Biochemist: The target is a bacterial mutarotase: MDLDGIYDGLYNGSVRKISNSCYTIDDLINSPNDTRRGISLIFRPSSSVRKEISRFLDTLQQLDPNQYYYPESDMHVTILSIVSCYPEFNVASIHIPAYINLLQKAISDAKGFTLHFRGITASPSCVMIRGFPENNTLNDLRNNLRSIFKMSSLEHSIDKRYELQTAHSTVLRFRDRISDISRFLEILESYKDFYFGSCTVDSLEFVVNDWYLRKRNTEKLFSFSLPPGGDQLIE

The starting nanobody, numbered sequentially rather than by an antibody scheme, is: QLQLVESGGGLVQAGGSMRLSCAASGFSTKAQMGWHRQAPGKQRELVAKIHLDITNYDDSVKGRFTISRDNTKNTVYLQMNSLKVEDTAVYYCAALKPSNSRVYTYWGQGTQVTVSS

Predicted starting complex, target first:
């Protein structure tokens, strides 16, 4: 899989749509009636990476203050959405220990790996930081998770919407019309290759979450440690 | 070959100013570069970085330090003003080179900055 090609395709397609005012505004992001909940396995970037992302977002926010800018507390990379958020989901109706047991089996062979955050990409509805894992650990982990849940009787919606192939972090959602599209896109282009930093992915969180993974609407159910990886390319 | 050479370090009184230079041989003028520092007994920490016209600073130096780039000389500078004893450290130039799924950091040899009270 060529992650650069996937991210570039998303970026170029989205820039074209945004430049033509064909972007999507999220009507639910501030709605008190949004009760959607689900469960996910996530990774949270380090404080240094989150701070670098926040400086980028501050630049955009100075231009266009009415969009939804993720606070540092809410920044995340989705490893896998196990149950996509829907309004009637009730965590009290699921057997949490059974999920933890399957997750442990799927994760047991995975080791810690480095994730680089370099550049940005977009969709017609959001702006995302590009993540680049240094090896195949993330892909293998996702495949193990997909296999074990699809063979189980537990509720899941894995791959129902699409098959997650990226290691991105959504950091901005469109909440209002973009006030100056040309300047907005110019800022995105200047950050296209900006290096935000790297993290060792050595802890994964199993969470109940809302659609946006807001901290106030997210509960950590369990945390899985990944032991250190052995192989590194050293120049 | 790829090489980073720092210069400009030395002894300076608190409140004073100093300018560090980093000559970057073999790197693209678009390479993301920065300055890190390592005080005795501490870990190396980022001070400032530059990518195109975008600059970022550690909170401890913001407003006092300025990173800049001269593309004609392929040289990155760190202007350090209002120096404090806490700024005493070895300062290292760094440059990033992405390759496939990895990002490699190249380091200079370091230059000592000592701030006396």
């Amino acid at each position: 899989m060529d992650l650069d090609g996937i991210y570039d395709g998303l970026y170029n397609g989205s820039v074209r749509k945004i430049s033509n005012s064909c972007y999507t505004i999220d009507d639910l992001i501030n709605s008190p009636n949004d009760t959607r909940r689900g469960i996910s396995l996530i990774f949270r970037p380090s404080s240094s990476v989150r701070k670098e992302i926040s400086r980028f977002l501050d630049t955009l926010q100075q231009l266009d203050p009415n969009q939804y800018y993720y606070p540092e507390s809410d920044m995340h990379v989705t490893i896998l959405s196990i149950v996509s958020c829907y309004p009637e989901f009730n965590v009290a109706s699921i057997h949490i220990p059974a999920y933890i047991n399957l997750l442990q089996k799927a994760i047991s062979d995975a080791k810690g790996f480095t994730l680089h955050f370099r550049g940005i990409t977009a969709s017609p509805s959001c702006v995302m930081i590009r993540g680049f894992p240094e090896n195949n650990t993330l892909n293998d982990l996702r495949n193990n998770l997909r296999s074990i849940f699809k063979m189980s009787s537990l509720e899941h919606s894995i791959d129902k919407r699409y098959e997650l192939q990226t290691a991105h972090s959504t950091v901005l959602r469109f909440r209002d019309r973009i006030s100056d599209i040309s300047r907005f896109l110019e800022i995105l282009e200047s950050y296209k290759d900006f290096y935000f930093g790297s993290c060792t992915v050595d802890s994964l969180e199993f969470v109940v979450n809302d659609w946006y993974l807001r901290k106030r609407n997210t509960e950590k159910l369990f945390s899985f440690s990944l032991p250190p990886g052995g192989d590194q390319l050293i120049e | 070959q790829l090489q980073l050479v720092e210069s400009g370090g030395g002894l300076v009184q608190a409140g004073g100013s100093m300018r560090l230079s980093c000559a970057a041989s073999g790197f693209s003028t678009k390479a993301q570069m920065g300055w890190h520092r390592q005080a005795p007994g501490k870990q190396r920490e980022l001070v400032a970085k530059i990518h195109l016209d975008i600059t970022n600073y550690d909170d401890s130096v913001k407003g006092r330090f300025t990173i800049s780039r001269d593309n004609t000389k392929n040289t990155v500078y760190l202007q350090m003003n209002s120096l404090k004893v806490e700024d005493t450290a070895v300062y290292y130039c760094a440059a990033l080179k992405p390759s496939n799924s990895r990002v490699y950091t190249y380091w200079g040899q370091g230059t000592q900055v000592t701030v006396s009270s």

Structural biologist: Every structure and outcome here is a prediction, with no binding measurement behind it.

Biochemist: I only have budget for variants that improve binding. Does P98->W in the binder's CDR3 qualify?

Structural biologist: It qualifies; predicted binding rises sharply, and this becomes the incumbent. Proline touches only target R118, whereas tryptophan lies against H116, R118 and F132. Its broad ring probably covers surface that proline cannot reach. Binder S101 also gains target F132 but loses its hydrogen bond to the E134 backbone, and binder K49 lets go of target F194 and the Y195 backbone.

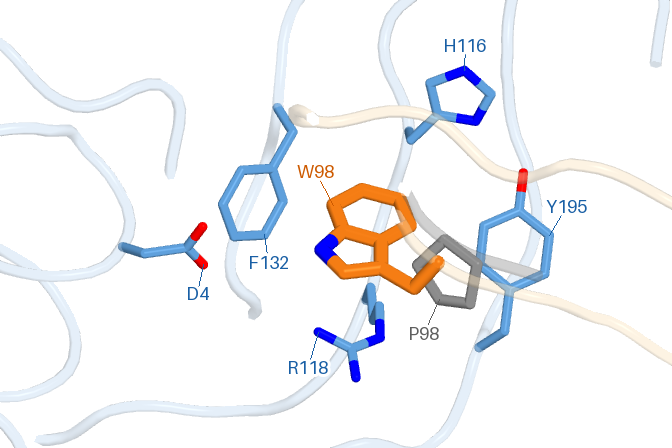
P98->W near target D4, H116, R118, F132 and Y195, with the old side chain gray, the new one orange and target residues blue. Dashes in these pictures mark polar contacts in a single prediction; some don't hold up in repeat predictions, and the text doesn't count them.

Biochemist: Would you keep I54->F, in CDR2, or drop it?

Structural biologist: Drop it; modelled binding suffers badly. Isoleucine nestles against target S190, Y191 and F194. Phenylalanine loses F194, and binder H51 loses target D193, suggesting that the ring is too bulky and displaces the loop.

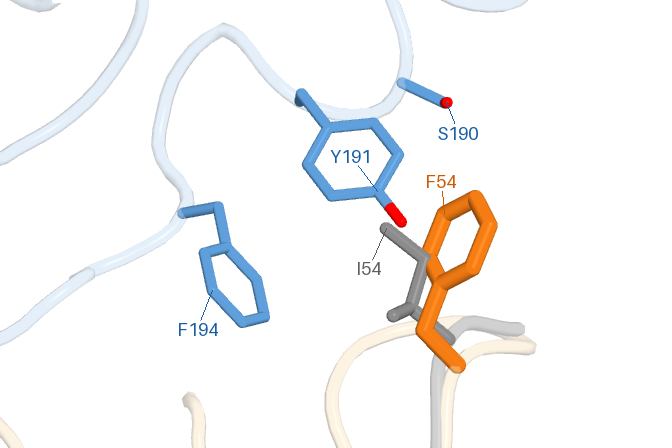
I54->F beside target S190, Y191 and F194.

Biochemist: If the binder carried W98->N, would binding get stronger?

Structural biologist: No, it is predicted to weaken greatly. The variant has no reliable binding position, so I can't describe its contacts. A small amide presumably cannot replace tryptophan's coverage of target H116, R118 and F132.

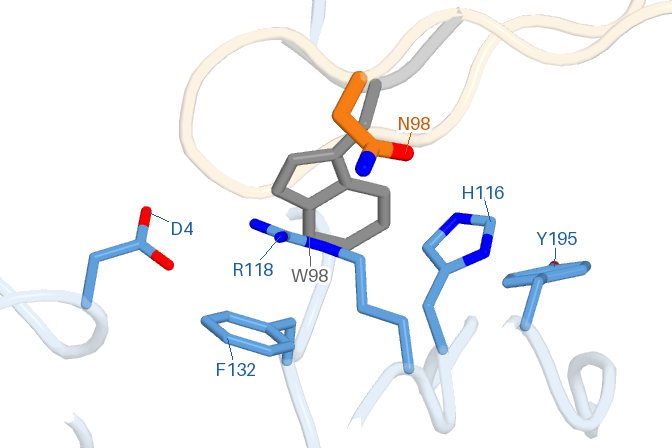
W98->N with target D4, H116, R118, F132 and Y195.

Biochemist: Is I54->M an upgrade or a downgrade?

Structural biologist: A large predicted downgrade. Again the binder cannot be placed with confidence. Methionine is hydrophobic too, but its longer, flexible chain may fit target S190, Y191 and F194 less well than branched isoleucine does.

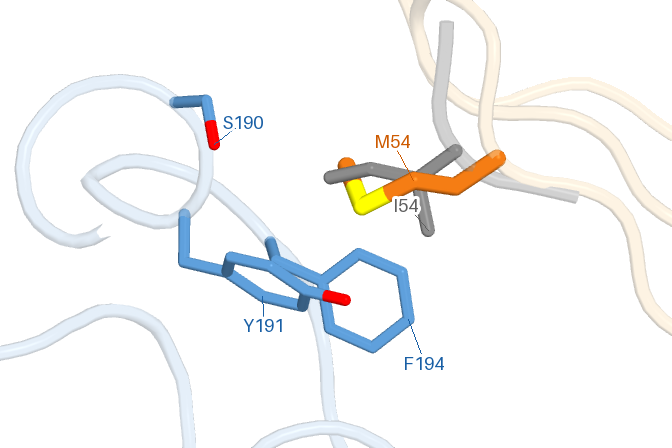
I54->M alongside target S190, Y191 and F194.

Biochemist: Does S101->N, in CDR3, earn a place in my budget?

Structural biologist: It does; computed binding goes up, and the incumbent now carries W98 and N101. Serine and asparagine both rest against target F132, while target H116 trades binder V103 for R102. That modest rearrangement doesn't clearly explain the gain.

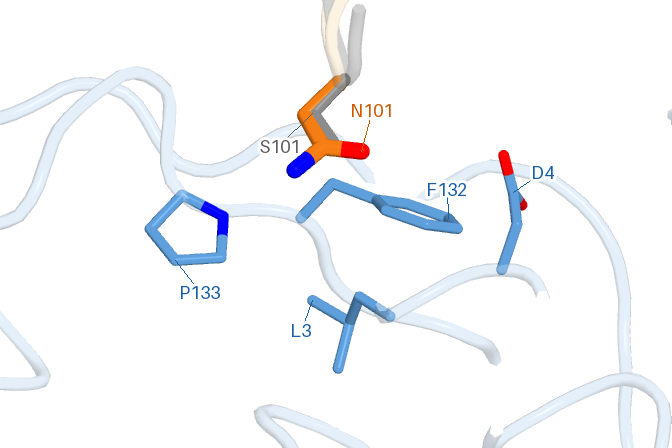
S101->N near target L3, D4, F132 and P133.

Biochemist: Should I keep or drop I54->V?

Structural biologist: Either way; predicted binding hardly shifts, so the incumbent stays. Valine holds target Y191 and F194 but loses S190, which now hydrogen-bonds to binder D53. That may offset the shorter side chain. Target H116 switches back from binder R102 to V103.

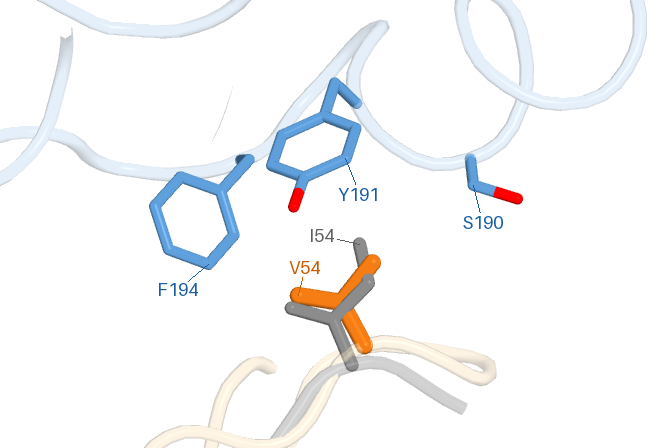
I54->V with target S190, Y191 and F194.

Biochemist: Would R102->K, in CDR3, strengthen binding?

Structural biologist: No, it is expected to stay about the same, and arginine remains. Lysine preserves the packing against target H116 and E134 but lacks the salt bridge to E134. That bridge therefore seems to contribute little.

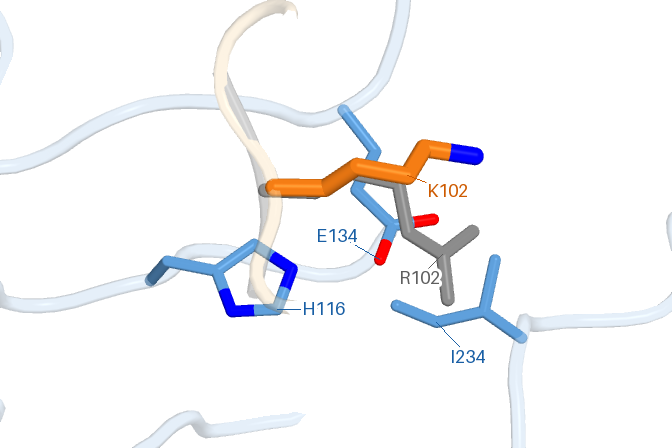
R102->K beside target H116, E134 and I234.

Biochemist: With N101 now in the binder, is I54->M an upgrade or a downgrade?

Structural biologist: A downgrade in modelled binding. Methionine reaches target S190 and Y191 but misses F194, which isoleucine touches. Binder V103 picks up target H116, apparently too little to make up for the poorer fit.

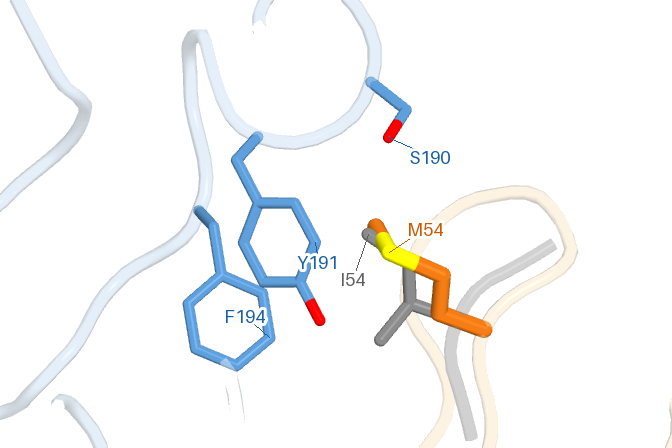
I54->M near target S190, Y191 and F194.

Biochemist: I can only pay for improvements. Does L52->F, in CDR2, qualify?

Structural biologist: It doesn't; predicted binding goes down. Leucine leans on target S190, while phenylalanine finds no lasting contact with the target. The larger, rigid ring may be unable to settle in the same spot.

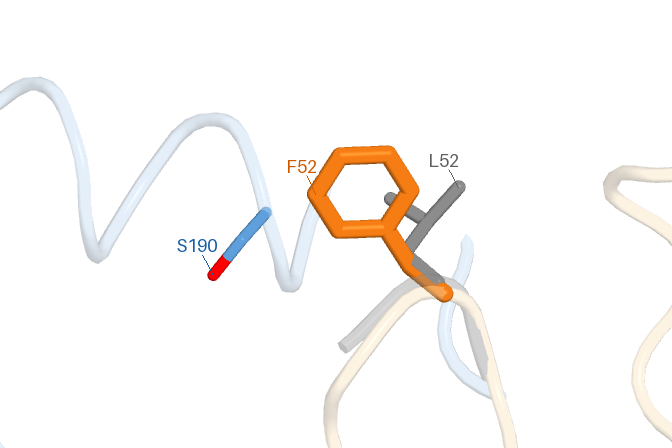
L52->F next to target S190.

Biochemist: And L52->V: keep it or drop it?

Structural biologist: Either way; computed binding is about level, and leucine stays. Valine only grazes target S190, so leucine's closer contact looks dispensable. Phenylalanine's penalty is then more likely a matter of bulk than of losing S190.

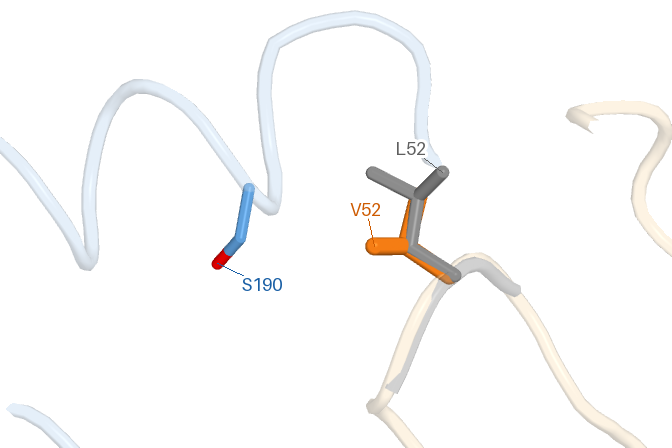
L52->V beside target S190.

Biochemist: If the binder carried W98->F, would it hold on more tightly?

Structural biologist: No, the prediction is weaker binding. Phenylalanine retains target R118 and touches Y195, but gives up H116 and F132. Binder Q32 loses target F194, and target H116 passes from binder R102 to V103. A single aromatic ring seems too small to span tryptophan's patch.

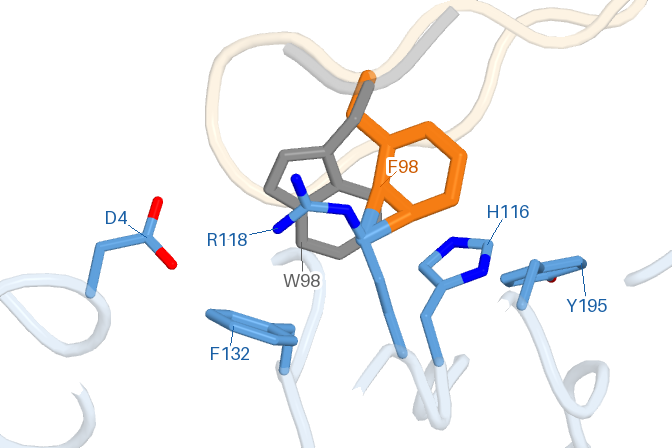
W98->F among target D4, H116, R118, F132 and Y195.

Biochemist: Is W98->S a step up or down?

Structural biologist: A long step down in predicted binding. Serine touches and hydrogen-bonds to target R118 but leaves H116 and F132, and target H116 again swaps binder R102 for V103. The hydrogen bond appears a poor substitute for broad packing.

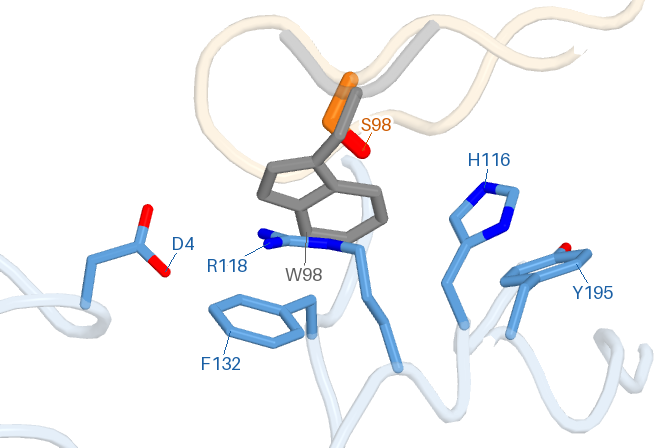
W98->S near target D4, H116, R118, F132 and Y195.

Biochemist: Does I54->G make the cut for my budget?

Structural biologist: It doesn't; modelled binding is essentially flat, so isoleucine remains. Glycine merely brushes target S190, Y191 and F194. Binder Q32, L52 and R102 also lose their packing against target F194, S190 and H116, respectively. However, binder K49 regains target F194 and its hydrogen bond to the Y195 backbone, and the backbone of binder T55 bonds to target Y191. Glycine's flexibility may let the loop resettle and compensate.

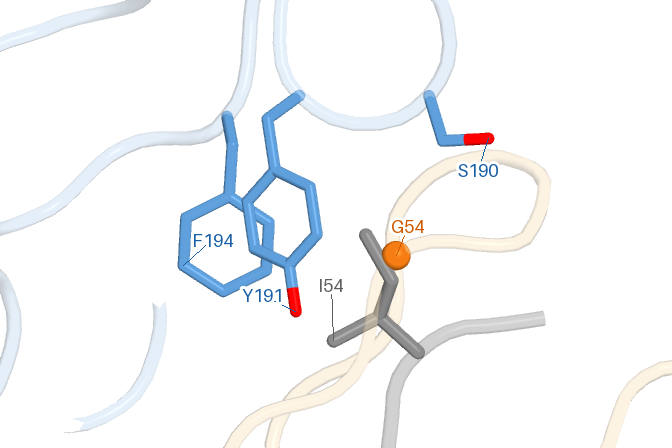
I54->G alongside target S190, Y191 and F194.

Biochemist: Would you hold on to I54->Q or discard it?

Structural biologist: Discard it; predicted binding falls steeply. Glutamine hydrogen-bonds to target S190 and Y191 and still lies against Y191, but loses F194. Binder V103 replaces R102 at target H116. Like methionine and phenylalanine, glutamine extends farther than isoleucine, which suggests that room here is limited.

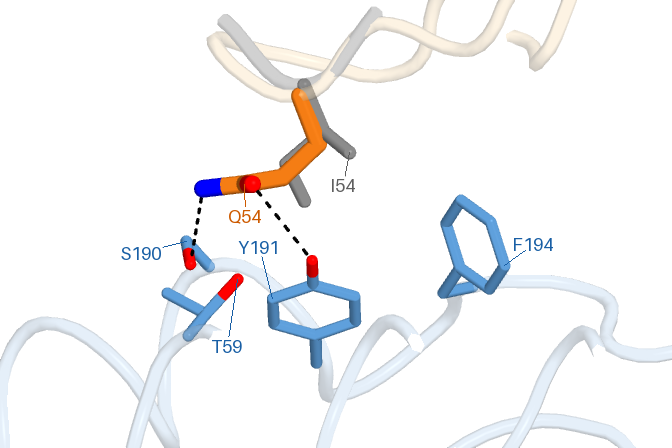
I54->Q with target T59, S190, Y191 and F194.

Biochemist: Would binding get stronger with V103->K in CDR3?

Structural biologist: No, it is expected to weaken. Both side chains touch target Y195, but binder R102 loses target H116. A long, positively charged neighbor may unsettle that arginine, though other variants lose the same contact without penalty, so the cause is uncertain.

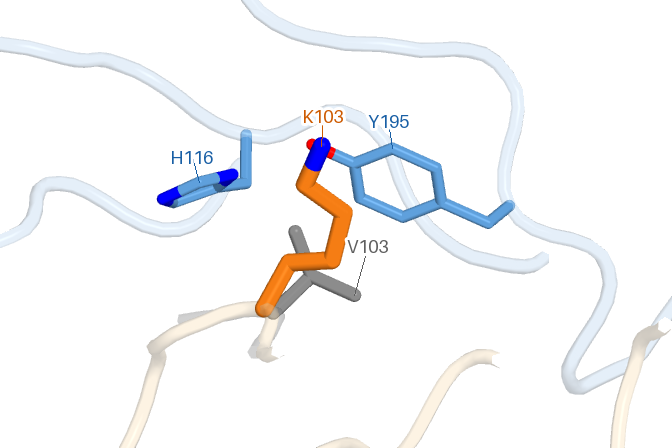
V103->K near target H116 and Y195.

Biochemist: Is Q32->V, in CDR1, an upgrade or a downgrade?

Structural biologist: A severe predicted downgrade, with no trustworthy placement of the binder. Glutamine sits against target F194 and Y195 and hydrogen-bonds to the Y195 backbone. Valine's short, nonpolar side chain cannot form that bond, so the mutation plausibly removes an anchor.

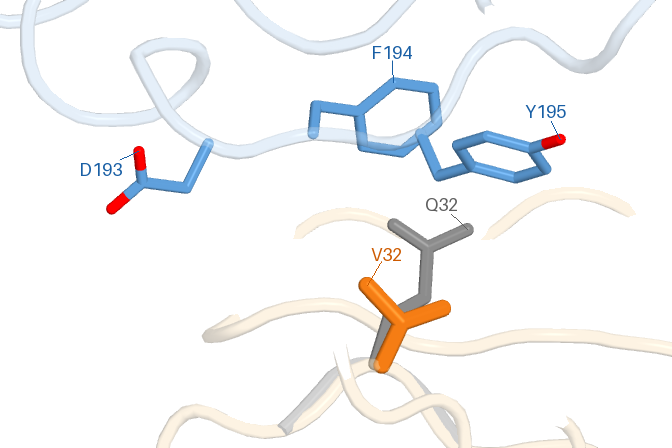
Q32->V beside target D193, F194 and Y195.

Biochemist: On my improvements-only budget, does N56->I in CDR2 qualify?

Structural biologist: It qualifies; computed binding goes up, and this becomes the incumbent. Asparagine hydrogen-bonds to target E52, whereas isoleucine presses against target R55 and F194. Covering nonpolar surface probably pays better here than a hydrogen bond that competes with water.

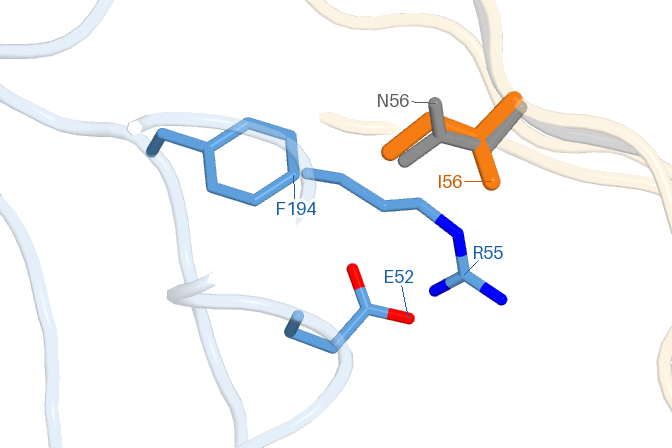
N56->I with target E52, R55 and F194.

Biochemist: Which variant is best overall?

Structural biologist: The one carrying P98->W + S101->N + N56->I. It is predicted to bind far better than the starting nanobody, with a confidently modelled interface. Its sequence is: QLQLVESGGGLVQAGGSMRLSCAASGFSTKAQMGWHRQAPGKQRELVAKIHLDITIYDDSVKGRFTISRDNTKNTVYLQMNSLKVEDTAVYYCAALKWSNNRVYTYWGQGTQVTVSS

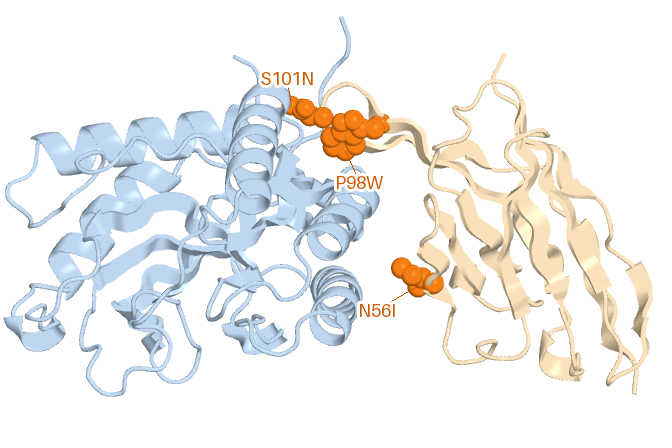
The final complex, with the target pale blue, the binder pale orange and side chains that differ from the start as orange spheres.

Biochemist: So what does this target want from a binder?

Structural biologist: The predictions favor packing across two patches. For target H116, R118 and F132, they favor a large aromatic side chain at binder position 98: tryptophan beats phenylalanine, and proline, serine and asparagine trail far behind. Nearby on the binder, asparagine is preferred to serine at 101 and valine to lysine at 103, while arginine and lysine serve about equally at 102.

Around target F194 and Y195, they favor binder Q32, whose amide reaches the target backbone, and a hydrophobic isoleucine at 56. Binder position 54 should stay compact, as isoleucine, valine or even glycine, and 52 accepts leucine or valine. Avoid phenylalanine at either site, and methionine or glutamine at 54. The predictions also warn against trading snug packing for a side-chain hydrogen bond: at binder positions 54, 56 and 98, the hydrophobic residue in the final design outranks the polar alternatives tried.